Mutations in a minibinder against an enoyl-CoA hydratase/isomerase family protein

The starting design is a 68-residue minibinder that lays its first strand alongside a strand of the target, an enoyl-CoA hydratase/isomerase family protein from Conexibacter sp. W3-3-2. Its second strand rests against a target helix, and its third helix covers the target's N-terminal segment. All structures and outcomes here are computed predictions, and none comes from an experiment.

Target sequence: MFRQVELHPLPVVAAVNGLTIAGGLELALACDFIVASSTARIADGHATYGLFPGAGGAVRLPRRIGTARAKLLLFTGQSRTAVEMEQWGLVDVVADPDALEADVQAICAEIAQRSPVGVRRMKQVVNDQESLPVDRGLRMELDACQIHLGTEDVAEGLAAFNDHRAPKFPGR

Starting design: SSEGLRAYLDGPEADDGQVIVILNFDFDDDDDSEVEVRLFTKKGDVLKLKLNKKELKELLEELDKKIN

Predicted starting complex, target first:
């Protein structure tokens, strides 16, 4: 299931408002980025009860925060605040508790004004390049760019730019 | 839950989805646990469902099919 979140063509945002632990953390790691309340706490927690992060925690956590900090969290089961986790690269945006919903909605509104096929293509390239050497990743990016340039969304974007208006992307 | 999810998926608003938001409650990660899912469109949030793991999988699969 969590790979379905990671590979989904739509952007997927995790909004963290409380304690996120174990499978909850693994779900958040599968999302494209994390917006968290400043009062939220985040842990893996599996080790506390002799359990194991079988939904990608041991693979995805170090990719965000590095192997050493990932081992610290995984081995101890300890929790950290969202503010600390932003400093480590796990949490991407910290919001005041009262503003979490509004901040998430503002981010979503920005994304919703972009080309849907462009956003999907960007997500795919960002995800797929992690398993490639840089030169292969750059080739994949160029191939994706060539496909994208032939879309109606690009044609609309260029027309809107020339007309000094906001684009209205058809999504194809 | 199944009826609400099916009614939404059969409606025209499922084609307008731009961003999926998963809200992480203070919850246990057992298979029975639920998450809140919202689908954000250019008009705002159009779906607010509490979904278990199986229902979330179904939502993602059906949205993927509509997008191709």
């Amino acid at each position: 299931m969590f790979r379905q979140v990671e590979l989904h063509p739509l952007p997927v945002v995790a909004a963290v408002n409380g304690l996120t632990i174990a499978g909850g953390l693994e779900l958040a790691l599968a999302c494209d980025f994390i917006v968290a309340s400043s009062t939220a706490r985040i842990a893996d927690g599996h080790a506390t009860y002799g359990l194991f992060p079988g939904a990608g925690g041991a693979v995805r956590l170090p990719r965000r925060i590095g192997t050493a900090r990932a081992k610290l969290l995984l081995f101890t089961g300890q929790s950290r605040t969202a503010v600390e986790m932003e400093q480590w690269g796990l949490v991407d945006v910290v919001a005041d508790p009262d503003a979490l919903e509004a901040d998430v909605q503002a981010i979503c509104a920005e994304i919703a004004q972009r080309s849907p096929v462009g956003v999907r293509r960007m997500k795919q390239v960002v995800n797929d390049q992690e398993s490639l050497p840089v030169d292969r990743g750059l080739r994949m990016e160029l191939d994706a760019c060539q496909i994208h340039l032939g879309t109606e969304d690009v044609a609309e974007g260029l027309a809107a730019f020339n007309d000094h208006r906001a684009p209205k992307f058809p999504g194809r | 839950s199944s009826e609400g999810l099916r009614a939404y998926l059969d409606g025209p608003e499922a084609d307008d989805g731009q961003v999926i938001v998963i809200l992480n409650f203070d919850f246990d990660d057992d298979d029975d646990s639920e998450v809140e899912v919202r689908l954000f469109t250019k008009k705002g949030d159009v779906l607010k469902l509490k979904l278990n793991k199986k229902e979330l999988k179904e939502l993602l699969e059906e949205l993927d099919k509509k997008i191709n």

Binder I20 and I22 pair through backbone hydrogen bonds with target P11, V13 and A15, and binder R38 forms a salt bridge with target E101. Each variant is made from the best design so far and compared with it.

The first variant changes D to N at position 64, in the third helix, where D64 rests on target P9. The prediction is essentially unchanged, and the starting design stays. N64 keeps the contact, suggesting that the charge matters little here.

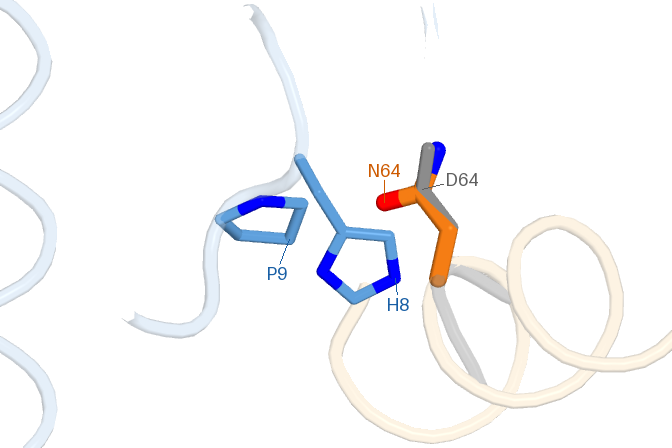
D to N at position 64 near target H8 and P9, with the old side chain gray, the new one orange and target residues blue. In every panel, a dashed line is a polar contact in that particular model; some don't hold up in repeat predictions, and the text doesn't count them.

The next variant combines F to R at position 40 with E to W at position 61. F40, in the second strand, lies on target Q105, C108, A109 and A112, while E61 hydrogen bonds to target Q4. The pair is computed to be neutral and is not kept. R40 hydrogen bonds to target Q105 and still covers C108 and A109, so its long chain may substitute for the ring. W61 only grazes target Q4.

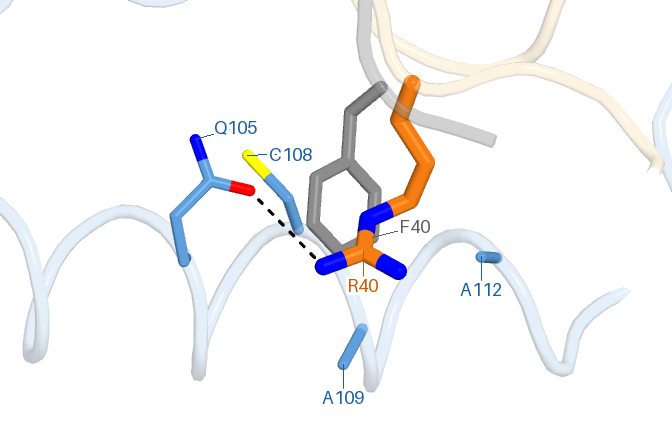
F to R at position 40, with target Q105, C108, A109 and A112.

V to I at position 21 comes with D to F at position 29. V21, in the first strand, touches target V104, and the loop residue D29 hydrogen bonds to the backbone of target G23, near the like charge of target E26. This variant comes out ahead in the prediction, and both mutations are carried forward. The pose shifts: I21 now contacts target L10 and V12 and takes over the pairing with P11 and V13, as though the strand had slid by one residue. F29 meets target F2 and L27. Trading charge repulsion for nonpolar contact plausibly helps, but neither mutation can be credited alone.

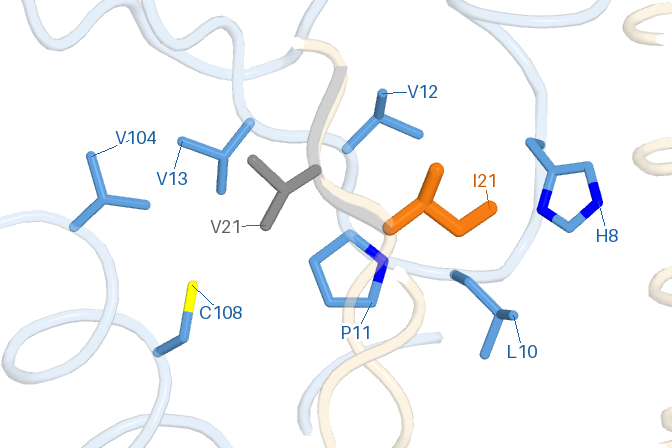
V to I at position 21, with target H8, L10, P11, V12, V13, V104 and C108.

Another variant pairs F to S at position 40 with L to N at position 63. F40 now covers target Q105, C108 and A109, and L63, in the third helix, touches target L10. The combination is computed to be unfavorable and is dropped. S40 reaches only target C108, and N63 merely brushes target H8. Both remove nonpolar surface, so either could be responsible.

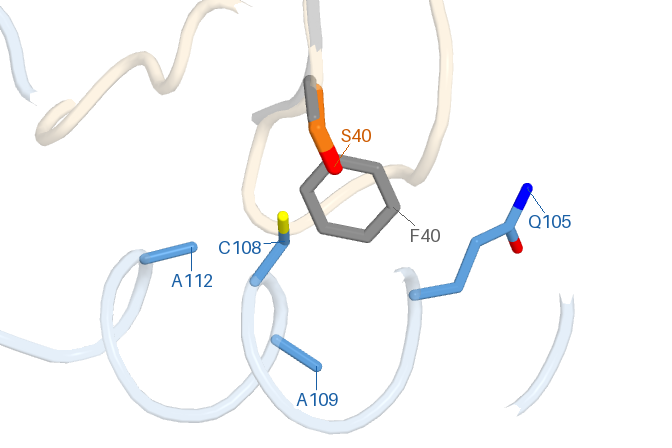
F to S at position 40, with target Q105, C108, A109 and A112.

Within the first strand, I to V at position 22 accompanies N to S at position 24. I22 contacts target V104 and C108, and N24 contacts target A15. Neither design pulls ahead in the prediction, so the earlier one stays. V22 retains target V104, while S24 hardly reaches A15. Modest trimming seems tolerated at these positions.

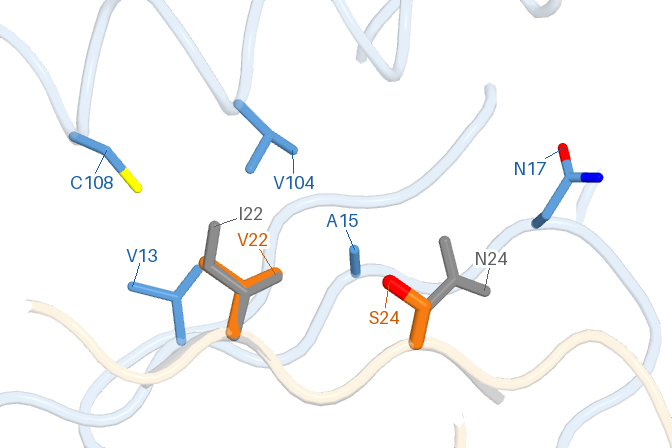
I to V at position 22 and N to S at position 24, with target V13, A15, N17, V104 and C108.

In the third helix, K to A at position 53 and L to E at position 56 replace two residues that lie against target M1. The variant comes out far behind in the prediction and is discarded. A53 has no lasting contact, E56 only grazes target F2, and the pose shifts. Uncovering the methionine and placing a charge beside a nonpolar patch are both plausible causes.

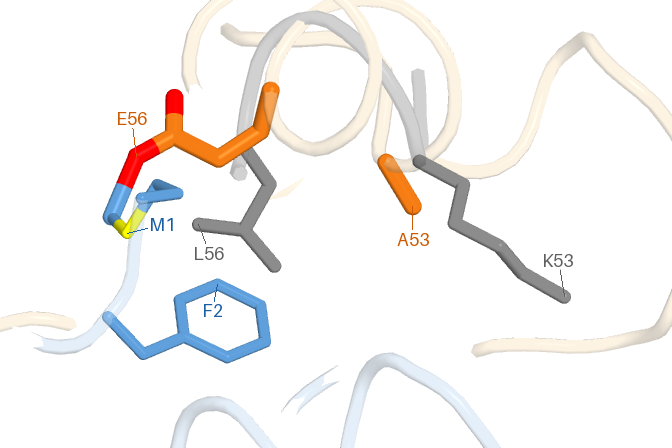
L to E at position 56 and K to A at position 53, with target M1 and F2 and the old binder laid onto the new pose.

D to A at position 28 is tried with F to W at position 29. In this loop, D28 hydrogen bonds to the backbone of target G23, and F29 touches target F2 and L27. The computed outcome is about the same, and neither is kept. A28 skims target L19 and I21, and W29 moves onto target I21. The hydrogen bond appears dispensable in this combination.

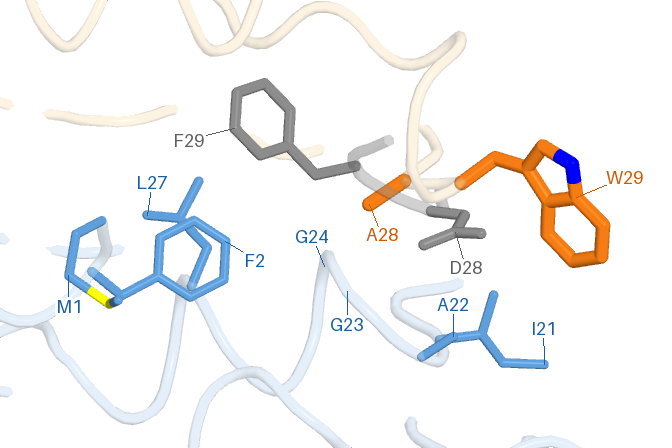
F to W at position 29 and D to A at position 28, with target M1, F2, I21, A22, G23, G24 and L27.

A further variant changes G to K at position 4 and T to K at position 41. G4, in the first helix, has no steady target contact, and the loop residue T41 just reaches target A112. The prediction hardly moves, and the pair is set aside. Neither lysine engages the target, which probably explains the indifference.

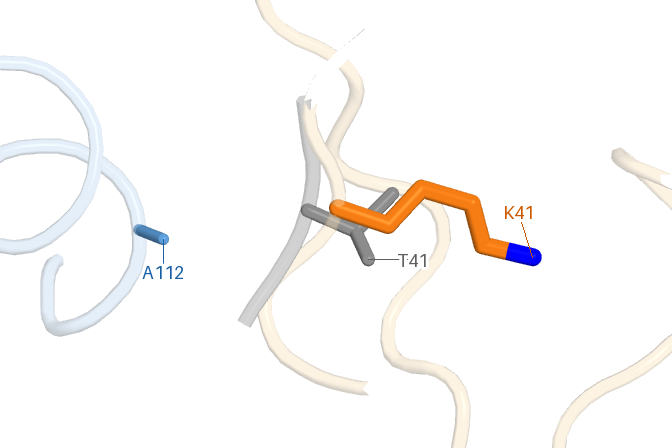
T to K at position 41, with target A112.

F to W at position 29 is then tested alone, replacing the ring that sits on target F2 and L27. It is computed to be neutral, so F29 stays. W29 keeps both contacts and adds target G24, suggesting that either aromatic ring suffices.

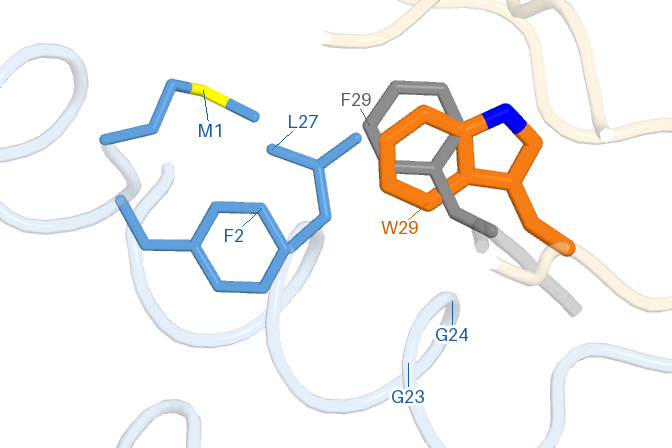
F to W at position 29, with target M1, F2, G23, G24 and L27.

V to T at position 19 alters a loop residue that touches target L10. The mutation is computed to be favorable and joins the best design so far. T19, similar in shape but more polar, keeps that contact, while binder F27 loses a backbone hydrogen bond with target L19. These contacts do not explain the gain.

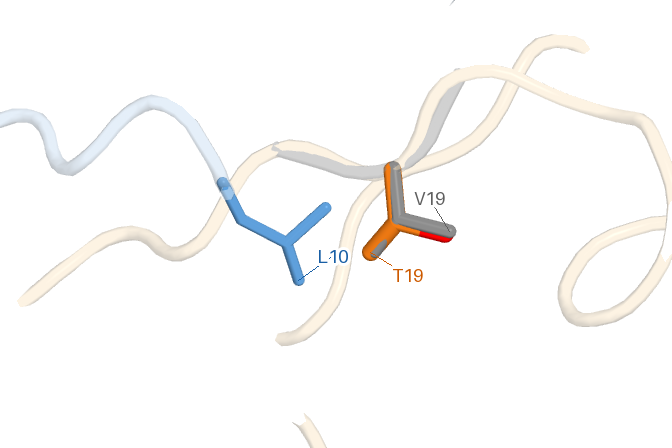
V to T at position 19, with target L10.

F to Y at position 40 adds a hydroxyl to the ring over target Q105, C108 and A109. The two designs come out level in the prediction, and F40 stays. Y40 touches the same residues, so the hydroxyl apparently adds little.

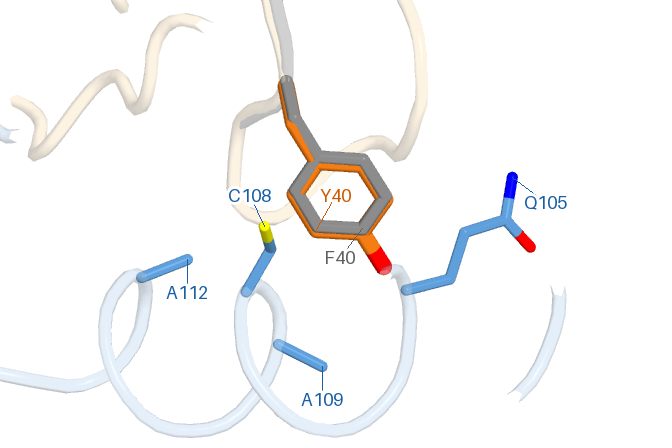
F to Y at position 40, with target Q105, C108, A109 and A112.

Q to I at position 18 is combined with F to Q at position 29. Q18, in the loop before the first strand, nestles among target P11, I111, A112, P116 and V119, while F29 touches target F2 and L27. This variant comes out behind in the prediction and is not retained. I18 contacts only target L10, and Q29 has no stable partner. Losing either nonpolar patch could account for the decline.

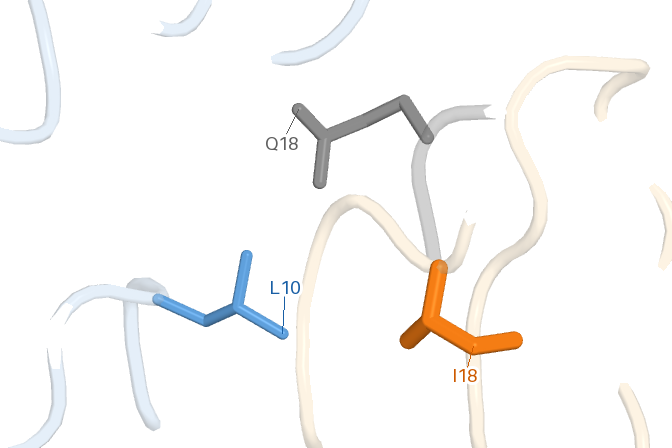
Q to I at position 18, with target L10 and the old binder laid onto the new pose.

F to N at position 25 changes the loop after the first strand. F25 sits among target A14, V16, T20, G24, L27 and A28, and its backbone hydrogen bonds with target A15 and N17. The mutation is computed to be strongly unfavorable, and F25 stays. N25 only brushes target L19, and the pose shifts. A small polar side chain probably cannot fill this mostly nonpolar pocket, which seems to anchor the binder.

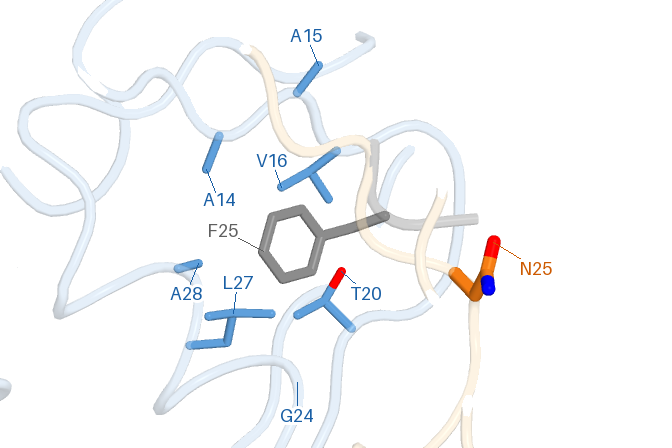
F to N at position 25, with target A14, A15, V16, T20, G24, L27 and A28.

F to Y at position 25, in that same pocket, comes with K to E at position 42, a loop residue with only slight contact to target A112 and Q113. The pair falls behind in the prediction and is dropped. Y25 hydrogen bonds to the backbone of target G24 and A28 but no longer packs against A14, V16 or T20. E42 remains marginal. The hydroxyl may displace the ring, although the charge reversal cannot be excluded as a cause.

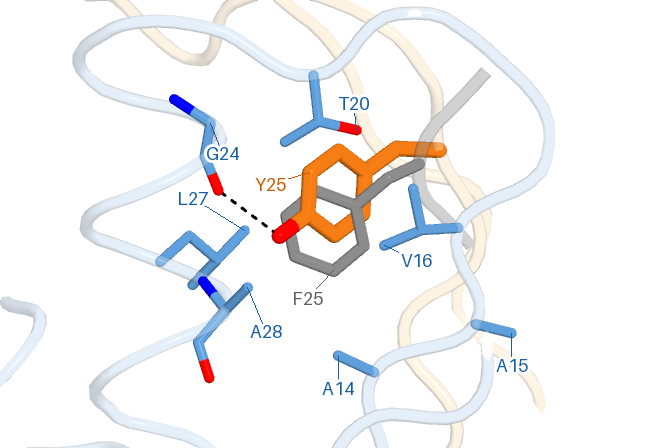
F to Y at position 25, with target A14, A15, V16, T20, G24, L27 and A28.

I to A at position 20 shortens a first-strand side chain wedged among target P11, C108, I111 and A112. The computed effect is unfavorable, so I20 stays. A20 touches only target C108, and binder Q18 loses its hold on target P11, I111 and A112. The isoleucine's bulk likely fills this site and steadies the neighboring loop.

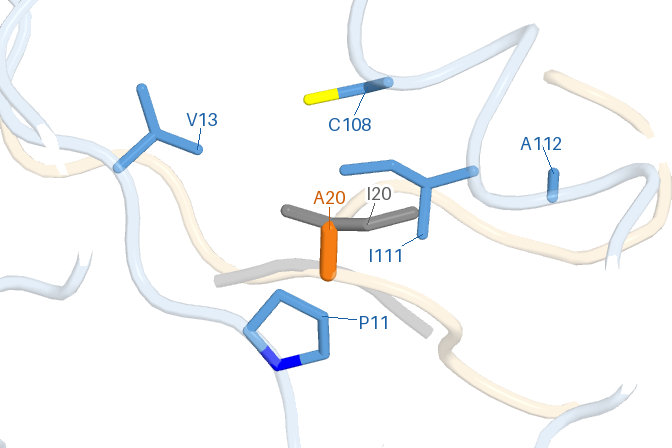
I to A at position 20, with target P11, V13, C108, I111 and A112.

D to N at position 28 removes the charge from a residue that here rests on target I21. The prediction shows no real difference, and D28 stays. N28 makes the same contact, consistent with a tolerant position.

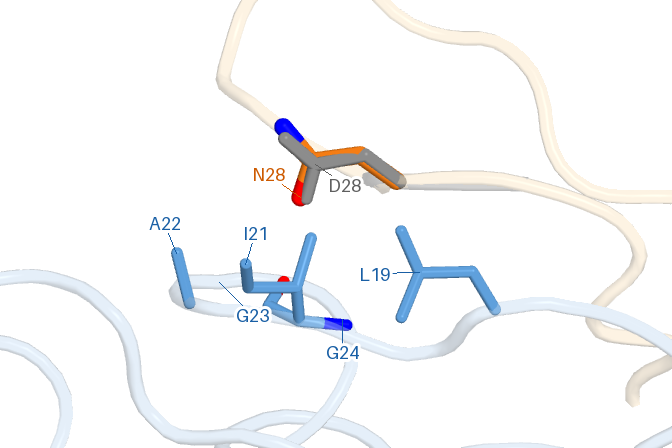
D to N at position 28, with target L19, I21, A22, G23 and G24.

F to W at position 25 enlarges the ring lodged among target A14, V16, T20, G24, L27 and A28. It comes out ahead in the prediction and is carried forward. W25 contacts all of these except V16. Its backbone hydrogen bonds with target A15 and N17 are gone, but binder N24 now hydrogen bonds to both. The larger, still mostly nonpolar ring may fill the pocket better.

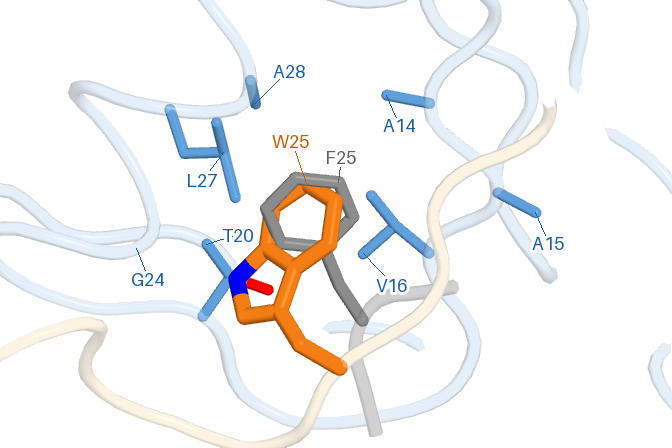
F to W at position 25, with target A14, A15, V16, T20, G24, L27 and A28.

Q to N at position 18 is paired with F to W at position 29. Q18 contacts target P11, I111, A112, P116 and V119, and F29 now touches target M1, F2 and L27. The variant is computed to be unfavorable and is not kept. N18 hydrogen bonds to the backbone of target A112 and R114 but packs only against P116, while W29 preserves the old ring's contacts. Since W29 was neutral on an earlier design, the shorter side chain at 18 is the likelier cause.

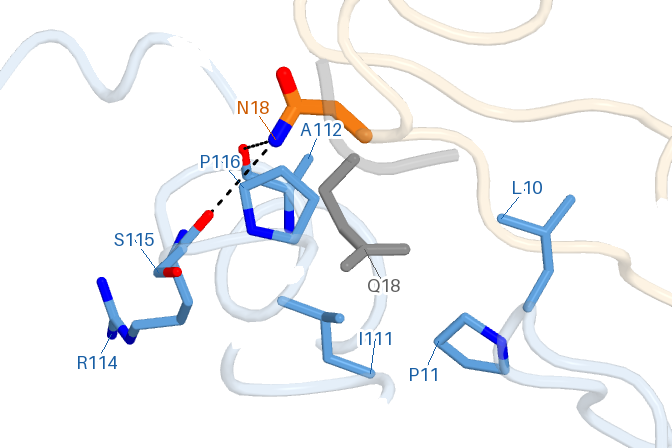
Q to N at position 18, with target L10, P11, I111, A112, R114, S115 and P116.

The best design overall carries V to T at position 19, V to I at position 21, F to W at position 25 and D to F at position 29. It comes out far ahead of the starting design in the prediction, with a confidently modelled interface.

Final design: SSEGLRAYLDGPEADDGQTIIILNWDFDFDDDSEVEVRLFTKKGDVLKLKLNKKELKELLEELDKKIN

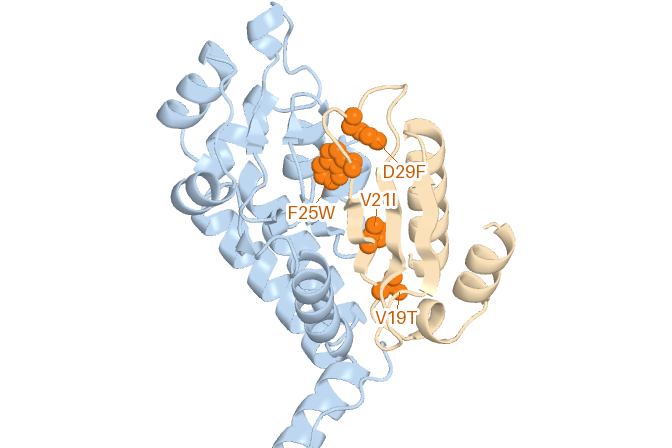
The final complex, with the target pale blue, the binder pale orange and side chains that differ from the start as orange spheres.

For this target, the predictions favor a strand whose I21 and L23 pair with target P11, V13 and A15, flanked by well-filled nonpolar sites. Binder position 25 wants a large, mostly nonpolar aromatic, with W the best of those tried, and position 20 wants bulk such as I against target C108 and I111. Position 19 prefers T to V for unclear reasons. Evidence from paired mutations also supports Q at 18, an aromatic at 29, a large side chain at 40, L at 63, and K53 and L56 over target M1. Binder positions 28 and 64 tolerate losing their charge. The changes to avoid are a small polar residue at 25, a truncated side chain at 20, and stripping the third helix's cover from target M1.